The target was a PPC domain-containing protein from Eubacteriales.

Target sequence: MEKTAEETHPYTEGKGSSCHAKLDQEGEQRYYFKMQDQDIFVIDLSEVQGNVDIHIYDEEEESLYTAENMSAGSTDENTKKIPVDKSGTYTVDLSVVKSGGAISIAIE

Starting minibinder sequence: MSIKIVEVKRINRFQLVVRDEKGNKYILTKFGGRVVFAVRLKSGAFVRLEKEENGWVASFKDAKSLEEMKEVLEVAFKSLDQIMKLFDEVMSQ

Structure prediction before any mutation:
């Protein structure tokens, strides 16, 4: 881990929980999600006014999802649902390509 | 060169996946200054290496013995330089 000595990895966990990430600055943000088998990542792009890359990896570094230059209007409903097929801690890497807005990622 | 590569996939601009002729899988991810190298042998033994200031931190899964843990770790370190150079070549294109 590359966090300071007093921090732990904050996790989003439990159905109905979400992470709301502000996209105020270009650069990289990393979030951790504790997921159960058959949970669903629900990515809401409706507030993404800039552009963001989204990459989700499992505990074995396998890519579950990769999308580049996403913004509001990138999907029909500004929502992407990504099912999880095994329990574990997932890493969500966000790369803010163009600042603006926010992104929400929830567990359904 | 310690492995014979049969498949190279650029997953995204941060991640490369490589397979060798022995059925082993190698994953290299570089994101925000972090470097993660993961190896899964055909036998199922797995190691994930994450770069720290003075070395690598290893996390193991699915090895059935200490010998299998040593084996997958040895493969990881023997292939690391080769996969790092390949990553640089692929991602510079």
């Amino acid at each position: 881990m590359e966090k300071t000595a007093e921090e732990t990895h904050p996790y989003t966990e439990g159905k109905g929980s979400s992470c709301h990430a502000k996209l105020d600055q270009e650069g990289e943000q990393r979030y951790y999600f504790k997921m159960q088998d058959q949970d669903i990542f629900v990515i809401d792009l409706s507030e993404v006014q800039g552009n963001v890359d989204i990459h989700i990896y499992d505990e074995e570094e396998e890519s579950l999802y990769t999308a580049e230059n996403m913004s509001a209007g990138s999907t029909d409903e500004n929502t992407k649902k990504i099912p999880v097929d095994k329990s574990g801690t997932y890493t969500v890497d966000l790369s803010v390509v163009k600042s603006g807005g926010a992104i929400s990622i929830a567990i359904e | 060169m310690s492995i014979k590569i049969v498949e190279v996939k650029r997953i995204n601009r941060f991640q490369l996946v490589v397979r060798d002729e022995k059925g082993n899988k190698y994953i290299l991810t570089k994101f925000g200054g972090r470097v993660v190298f993961a190896v899964r042998l055909k036998s199922g033994a797995f190691v994930r290496l994450e770069k720290e200031e003075n070395g690598w931190v290893a996390s193991f899964k699915d090895a059935k013995s200490l010998e299998e843990m040593k084996e997958v770790l040895e493969v990881a370190f023997k292939s690391l330089d080769q996969i790092m150079k390949l990553f640089d070549e692929v991602m510079s294109q």

All structures and effects on binding described here were computed, and none has been tested by experiment.

The first mutant, G32R with R40N, was predicted to bind much more weakly than the starting binder. Binder G32 had sat in a loop just grazing target E28, while R40 had formed a salt bridge with target E60. No reliable pose emerged, so crowding at the loop and loss of the charge pair were only plausible causes.

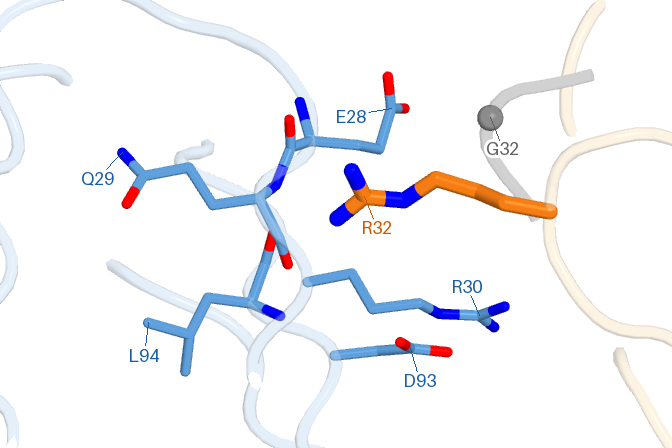
Binder change G32R, overlaid on the starting pose near target E28, R30 and D93, with the old side chain gray, the new one orange and target residues blue. Here and below, any dashes link polar atoms that lie close in one sampled model; the discussion ignores those that don't recur across predictions.

Computed binding stayed about level with I27V, R34K and E52P, and the starting design remained the incumbent. The smaller binder V27 kept its packing against target E61 but not E62. K34 gave up arginine's salt bridge to target E2 and only brushed target R30, while binder position 52 made no lasting contact. The pose shifted, and the lost contacts appeared dispensable in this combination.

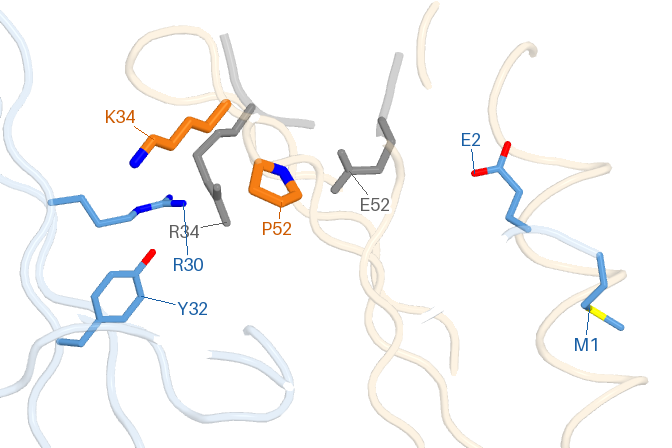
Binder changes R34K and E52P, with target M1, E2, R30 and Y32.

Combining R13K, F31W and R40E was predicted to impair binding severely. Binder R13 had paired with target D53 and hydrogen-bonded to S95, and binder F31 had rested on target E28, D93 and L94. The mutant could not be placed with confidence. R40E put an acid where target E60 had met a positive charge, making repulsion a reasonable but unproven explanation.

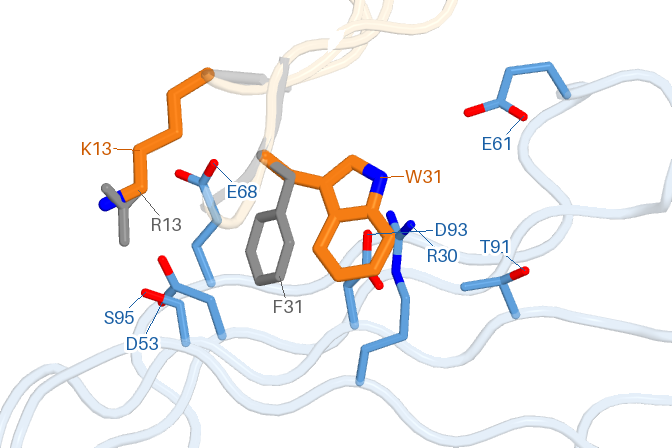
Binder changes F31W and R13K, overlaid on the starting pose near target D53, D93 and S95.

The calculation favored F31H with K70R, and this mutant became the incumbent. On the binder's third strand, histidine hydrogen-bonded to target E28, D93 and S95 and packed against H55, although binder R13 and F14 lost their hold on target S95. A polar ring plausibly suited this polar patch. Binder position 70, on the helix, had no steady contact, but the changes were not tested separately.

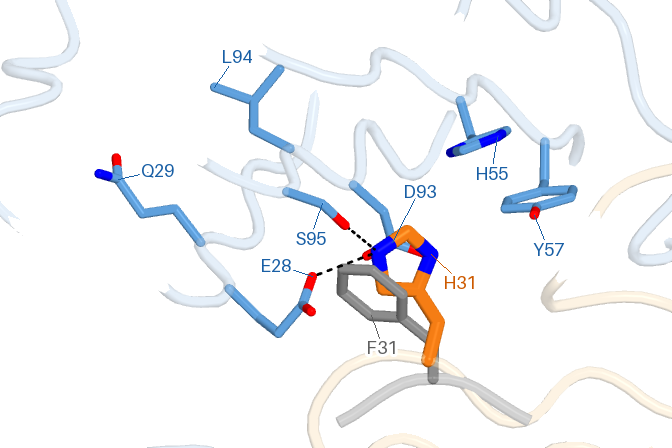
Binder change F31H among target E28, H55, D93 and S95.

With R13P, H31F and A58P, computed binding went up sharply, giving a new incumbent that also kept K70R. Binder P13 exchanged arginine's salt bridge to target D53 for packing on E68, and binder R10 gained a salt bridge to that same glutamate. The restored F31 lay against target E28, D93, L94 and S95. Binder F14 moved from target H55 to S95, and binder Q15 from target Y57 to H55. Since P58 made no steady contact and F31 had been present at the start, proline's reshaping of the loop at 13 was the likeliest cause, though no mutant isolated it.

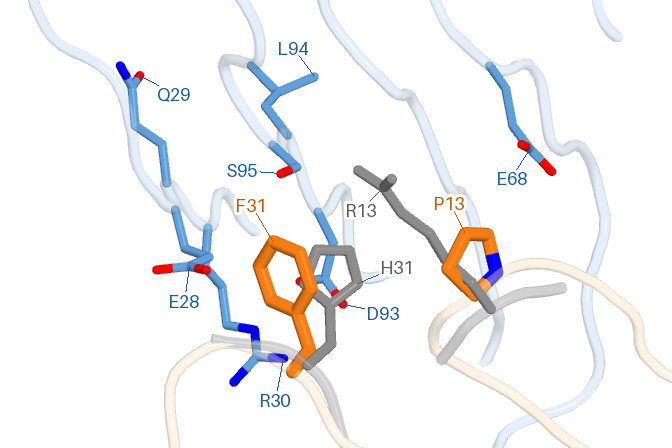
Binder changes H31F and R13P, with target E28, E68, D93 and S95.

A mutant carrying I11E, P13R and F31Y was strongly disfavored by the calculation. On the binder's first strand, E11 packed on target S63 in place of T66. Binder R13 recovered target D53 and S95, but the bridge from binder R10 to target E68 disappeared. Tyrosine added hydrogen bonds to the target backbone at Q29, L94 and S95, which apparently could not compensate.

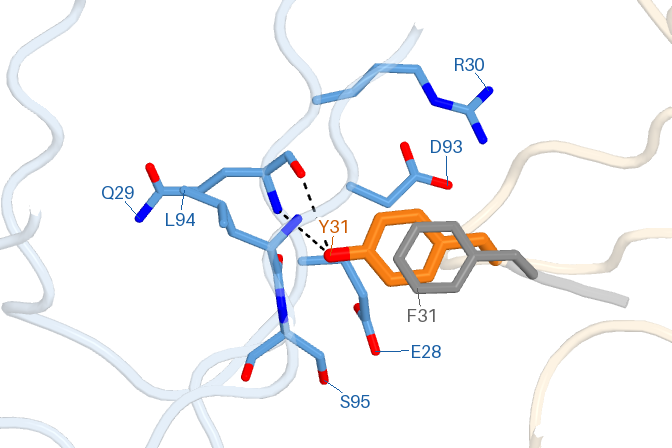
Binder change F31Y beside target E28, Q29, D93, L94 and S95.

F31I and R34Y together sent computed binding far below the incumbent's. Binder I31 still packed on target E28 and D93 and made a backbone hydrogen bond to R30, but no longer reached L94 or S95. Binder Y34 hydrogen-bonded to target E61 instead of Y57, and binder R10 and N12 lost their respective bonds to target E68 and H55. A short, branched side chain may have covered this patch less well than a flat ring.

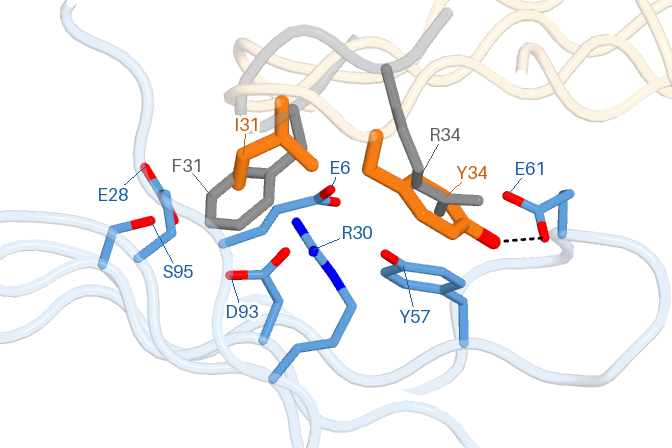
Binder changes F31I and R34Y, with target E28, R30, Y57, E61 and D93.

The F31H and R34E mutant was predicted to bind far more weakly. Its local contacts did not explain this: binder E34 replaced a like-charge approach to target R30 with a salt bridge, and H31 again hydrogen-bonded to target E28, D93 and S95. The cost may have lain elsewhere, since binder R10 parted from target E68 and binder N12 lost its hydrogen bond to target H55. Histidine's earlier success had come with arginine at binder positions 13 and 34.

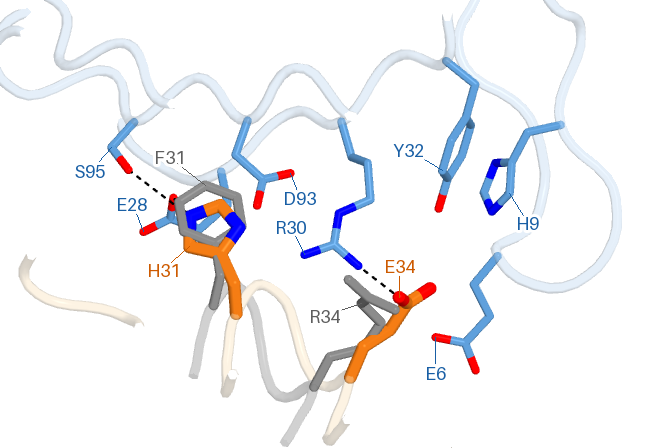
Binder changes F31H and R34E near target E28, R30, D93 and S95.

Pairing I11S with G32W was predicted to impair binding greatly. Serine lost the packing of binder I11 on target T66. The tryptophan packed against and hydrogen-bonded to target S95, but the binder shifted, separating its R10 from target E68 and its N12 from target H55. A bulky residue in place of the loop glycine may have been incompatible with the incumbent's pose.

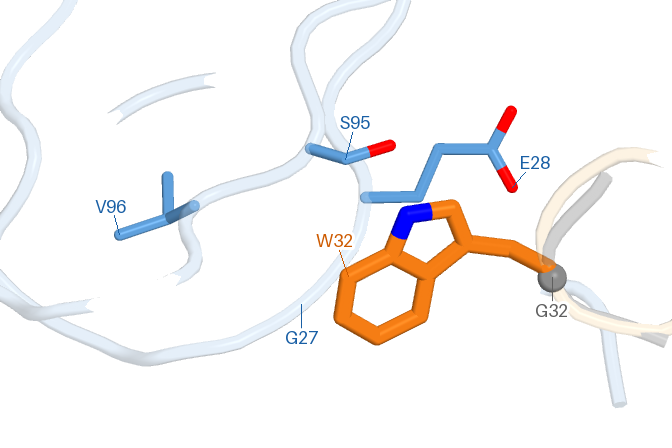
Binder change G32W near target E28, S95 and V96, with the old binder overlaid on the new pose.

Computed binding dropped steeply for I11E, P13R and K61L. Binder E11 again met target S63, R13 returned to target D53, and R10 let go of target E68. On the binder's sixth strand, leucine could not reproduce lysine's salt bridges to target E59 and E60, and in the shifted pose it only skimmed the target's N-terminus. Both mutants sharing I11E and P13R fared badly, which cast suspicion on that pair without separating its members.

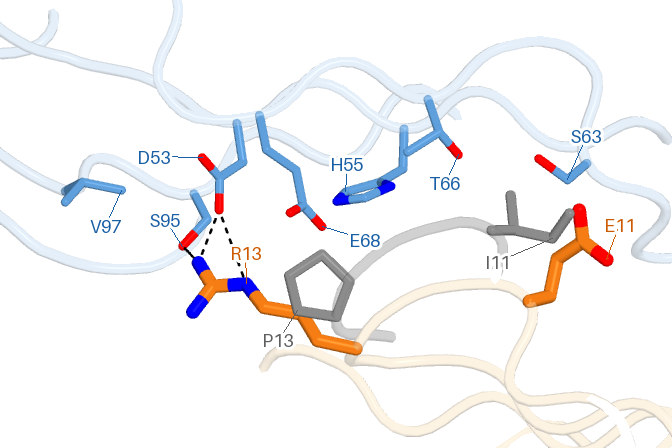
Binder changes P13R and I11E, with target D53, S63, T66, E68 and S95.

The calculation heavily disfavored F31H and R34E combined with R40K. Binder K40 preserved the salt bridge to target E60, whereas E34 merely packed on target R30 and H31 hydrogen-bonded only to target S95. Binder R10 again lost target E68. Because F31H and R34E had already done poorly without R40K, the result said little against lysine.

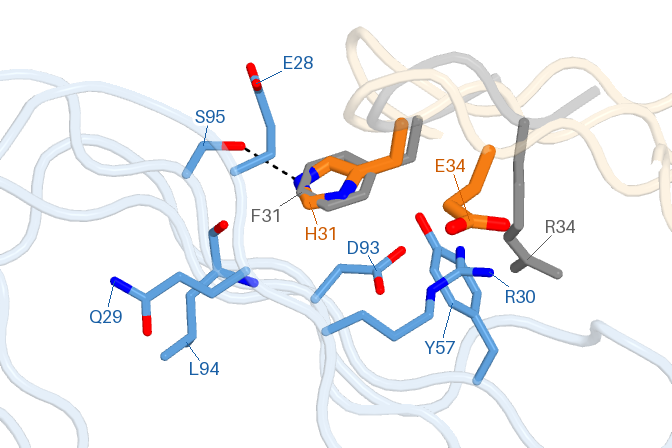
Binder changes F31H and R34E beside target E28, R30, Y57, D93 and S95.

With I11L and R40L, the binder was predicted to bind more weakly, though the decline was less severe. Binder L11 lost isoleucine's packing on target T66 and hardly reached S63, while the uncharged L40 kept only a glancing contact with target E60. The pose moved and binder N12 left target H55. Side-chain shape at 11, charge at 40, or both could have mattered.

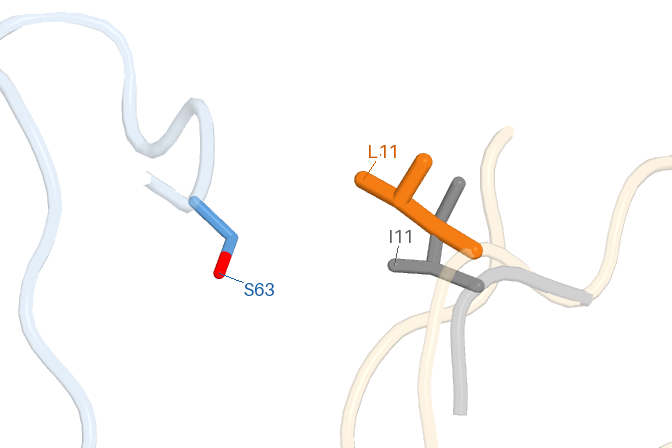
Binder change I11L near target S63, with the old binder overlaid on the new pose.

F31Y with G32K produced a large fall in computed binding. In a shifted pose, binder K32 took up contacts with target E28 and S95, while Y31 left phenylalanine's patch for target H55. Tyrosine had stayed on that patch when its neighbor was glycine, so the lysine probably displaced it.

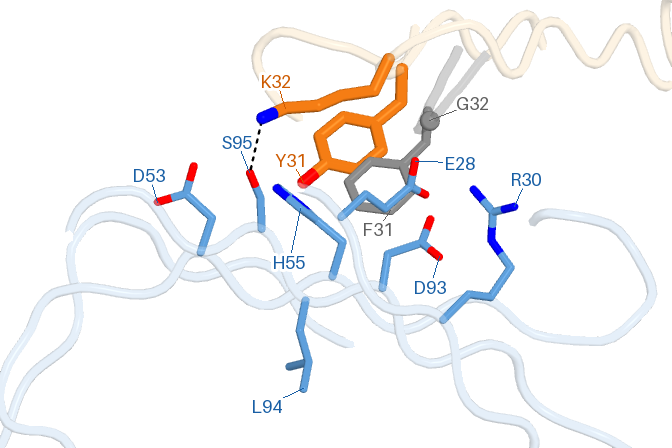
Binder changes F31Y and G32K, with target E28, H55, D93 and S95.

The changes F14E and F31I were predicted to impair binding markedly. Binder E14 traded packing on target S95 for a hydrogen bond to H55, but brought a negative charge close to target D53. Binder I31 touched target E28, Y57 and D93 while missing L94 and S95. Repulsion and the loss of aromatic packing were both credible causes.

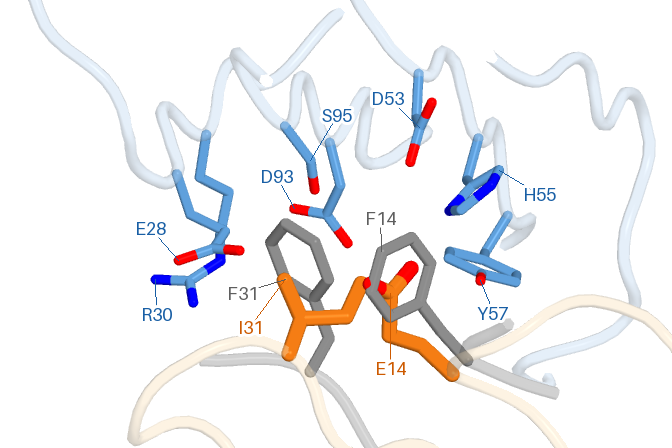
Binder changes F31I and F14E among target E28, D53, H55, Y57 and D93.

For R10K, F31M and F46V, computed binding went down substantially. Binder K10 kept the positive charge but not the bridge to target E68, and V46 lost phenylalanine's packing on target E60. The binder moved, with M31 settling on a different surface that included target D53, H55, T66 and E68. The flexible methionine may have been a poorer anchor than the ring, although every change here removed an existing contact.

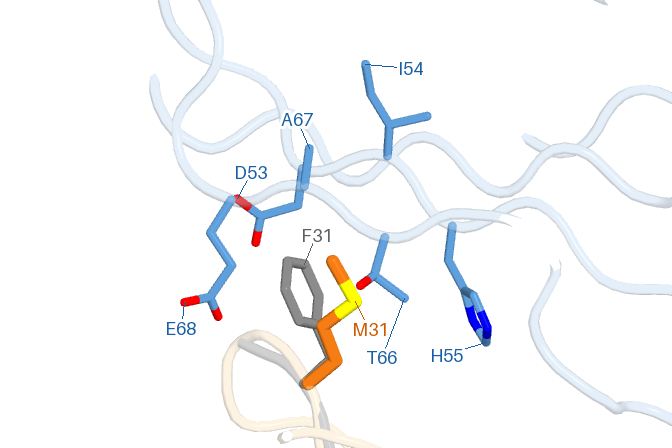
Binder change F31M near target D53, H55, T66 and E68, with the old binder overlaid on the new pose.

A mutant with Q15R and K61I was predicted to bind much more weakly. Binder Q15, on the second strand, had packed on target H55 and hydrogen-bonded to the backbone of target E61, and binder K61 had paired with target E59 and E60. Isoleucine could not supply that charge and arginine may have been too long for glutamine's place, but there was no dependable pose in which to check either idea.

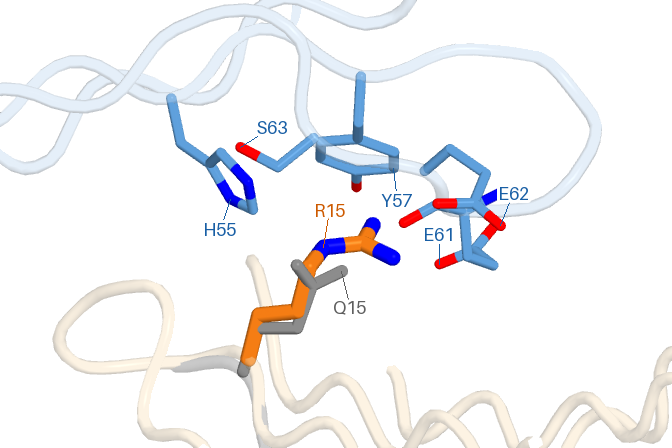
Binder change Q15R, overlaid on the incumbent's pose near target H55, Y57 and E61.

Together, I11R, R34Y and V36R were strongly disfavored by the calculation. New salt bridges joined binder R11 to target E62 and binder R36 to target E61 and D93, while Y34 stayed against target R30. Yet the pose changed, binder N12 lost its hydrogen bonds to target H55 and T66, and binder R10 lost target E68. The added charge pairs seemed to come at the expense of a better arrangement.

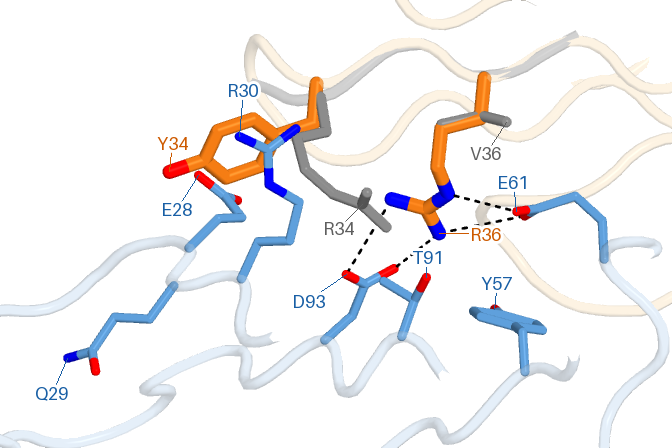
Binder changes V36R and R34Y near target R30, E61, T91 and D93, with the old binder overlaid on the new pose.

N12S with K25R lowered computed binding by a wide margin. Binder N12 had hydrogen-bonded to target H55 and T66, whereas the shorter serine scarcely reached T66. Binder R25 maintained the salt bridge to target E62, though binder K61 lost target E60. Removing the asparagine's amide looked like the more probable cause, but the changes were not separated.

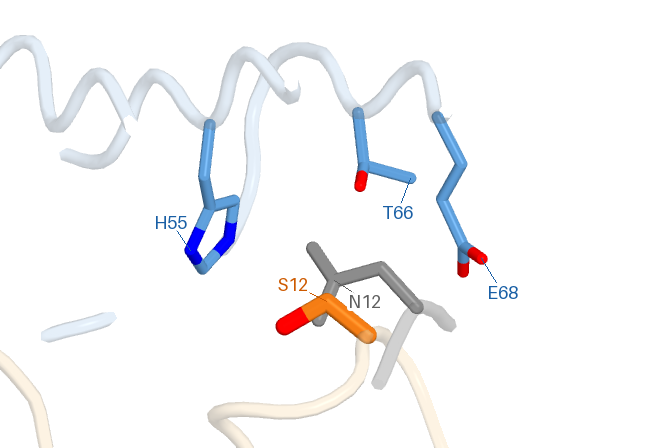
Binder change N12S beside target H55, T66 and E68.

The best design overall was the fifth mutant, which differed from the start by R13P, A58P and K70R. It was predicted to bind far more tightly than the starting binder, with a confidently modeled interface.

Its sequence: MSIKIVEVKRINPFQLVVRDEKGNKYILTKFGGRVVFAVRLKSGAFVRLEKEENGWVPSFKDAKSLEEMREVLEVAFKSLDQIMKLFDEVMSQ

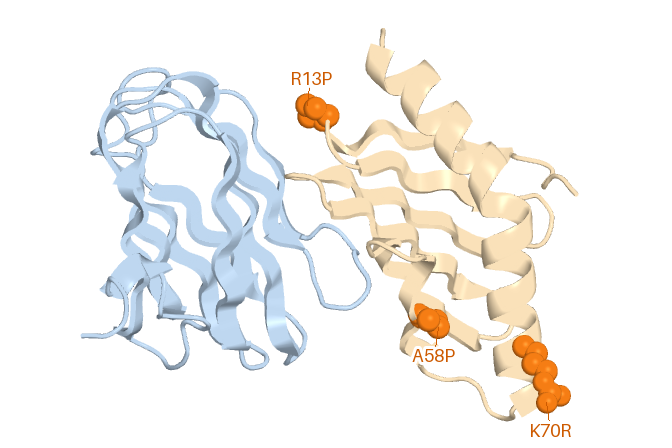
The whole final complex, with the target pale blue, the binder pale orange and the side chains changed by R13P, A58P and K70R as orange spheres.

For this target, the predictions favored a binder that met the acidic loop at E59 to E62 with well-placed positive charges. Binder K61 paired with target E59 and E60, R40 with target E60, R48 with target E61, and K25 with target E62. Binder I27, V36, A38 and F46 supplied nonpolar packing along the same loop, and Q15 and T29 added hydrogen bonds. Around target H55, T66 and E68, the preferred binder had arginine at 10, isoleucine at 11, asparagine at 12 and proline at 13. With that proline present, the best arrangement placed binder F31 on target E28 and D93 to S95, with glycine at 32 and F14 also against target S95.

The calculations disfavored mutants that enlarged binder G32, removed the positive charge at 40 or 61, shortened N12, or put an acid at 11, 14 or 34. New salt bridges and hydrogen bonds did not rescue mutants that lost existing ones, most often the bridge from binder R10 to target E68. Because every mutant combined changes, these preferences for individual positions remained inferences.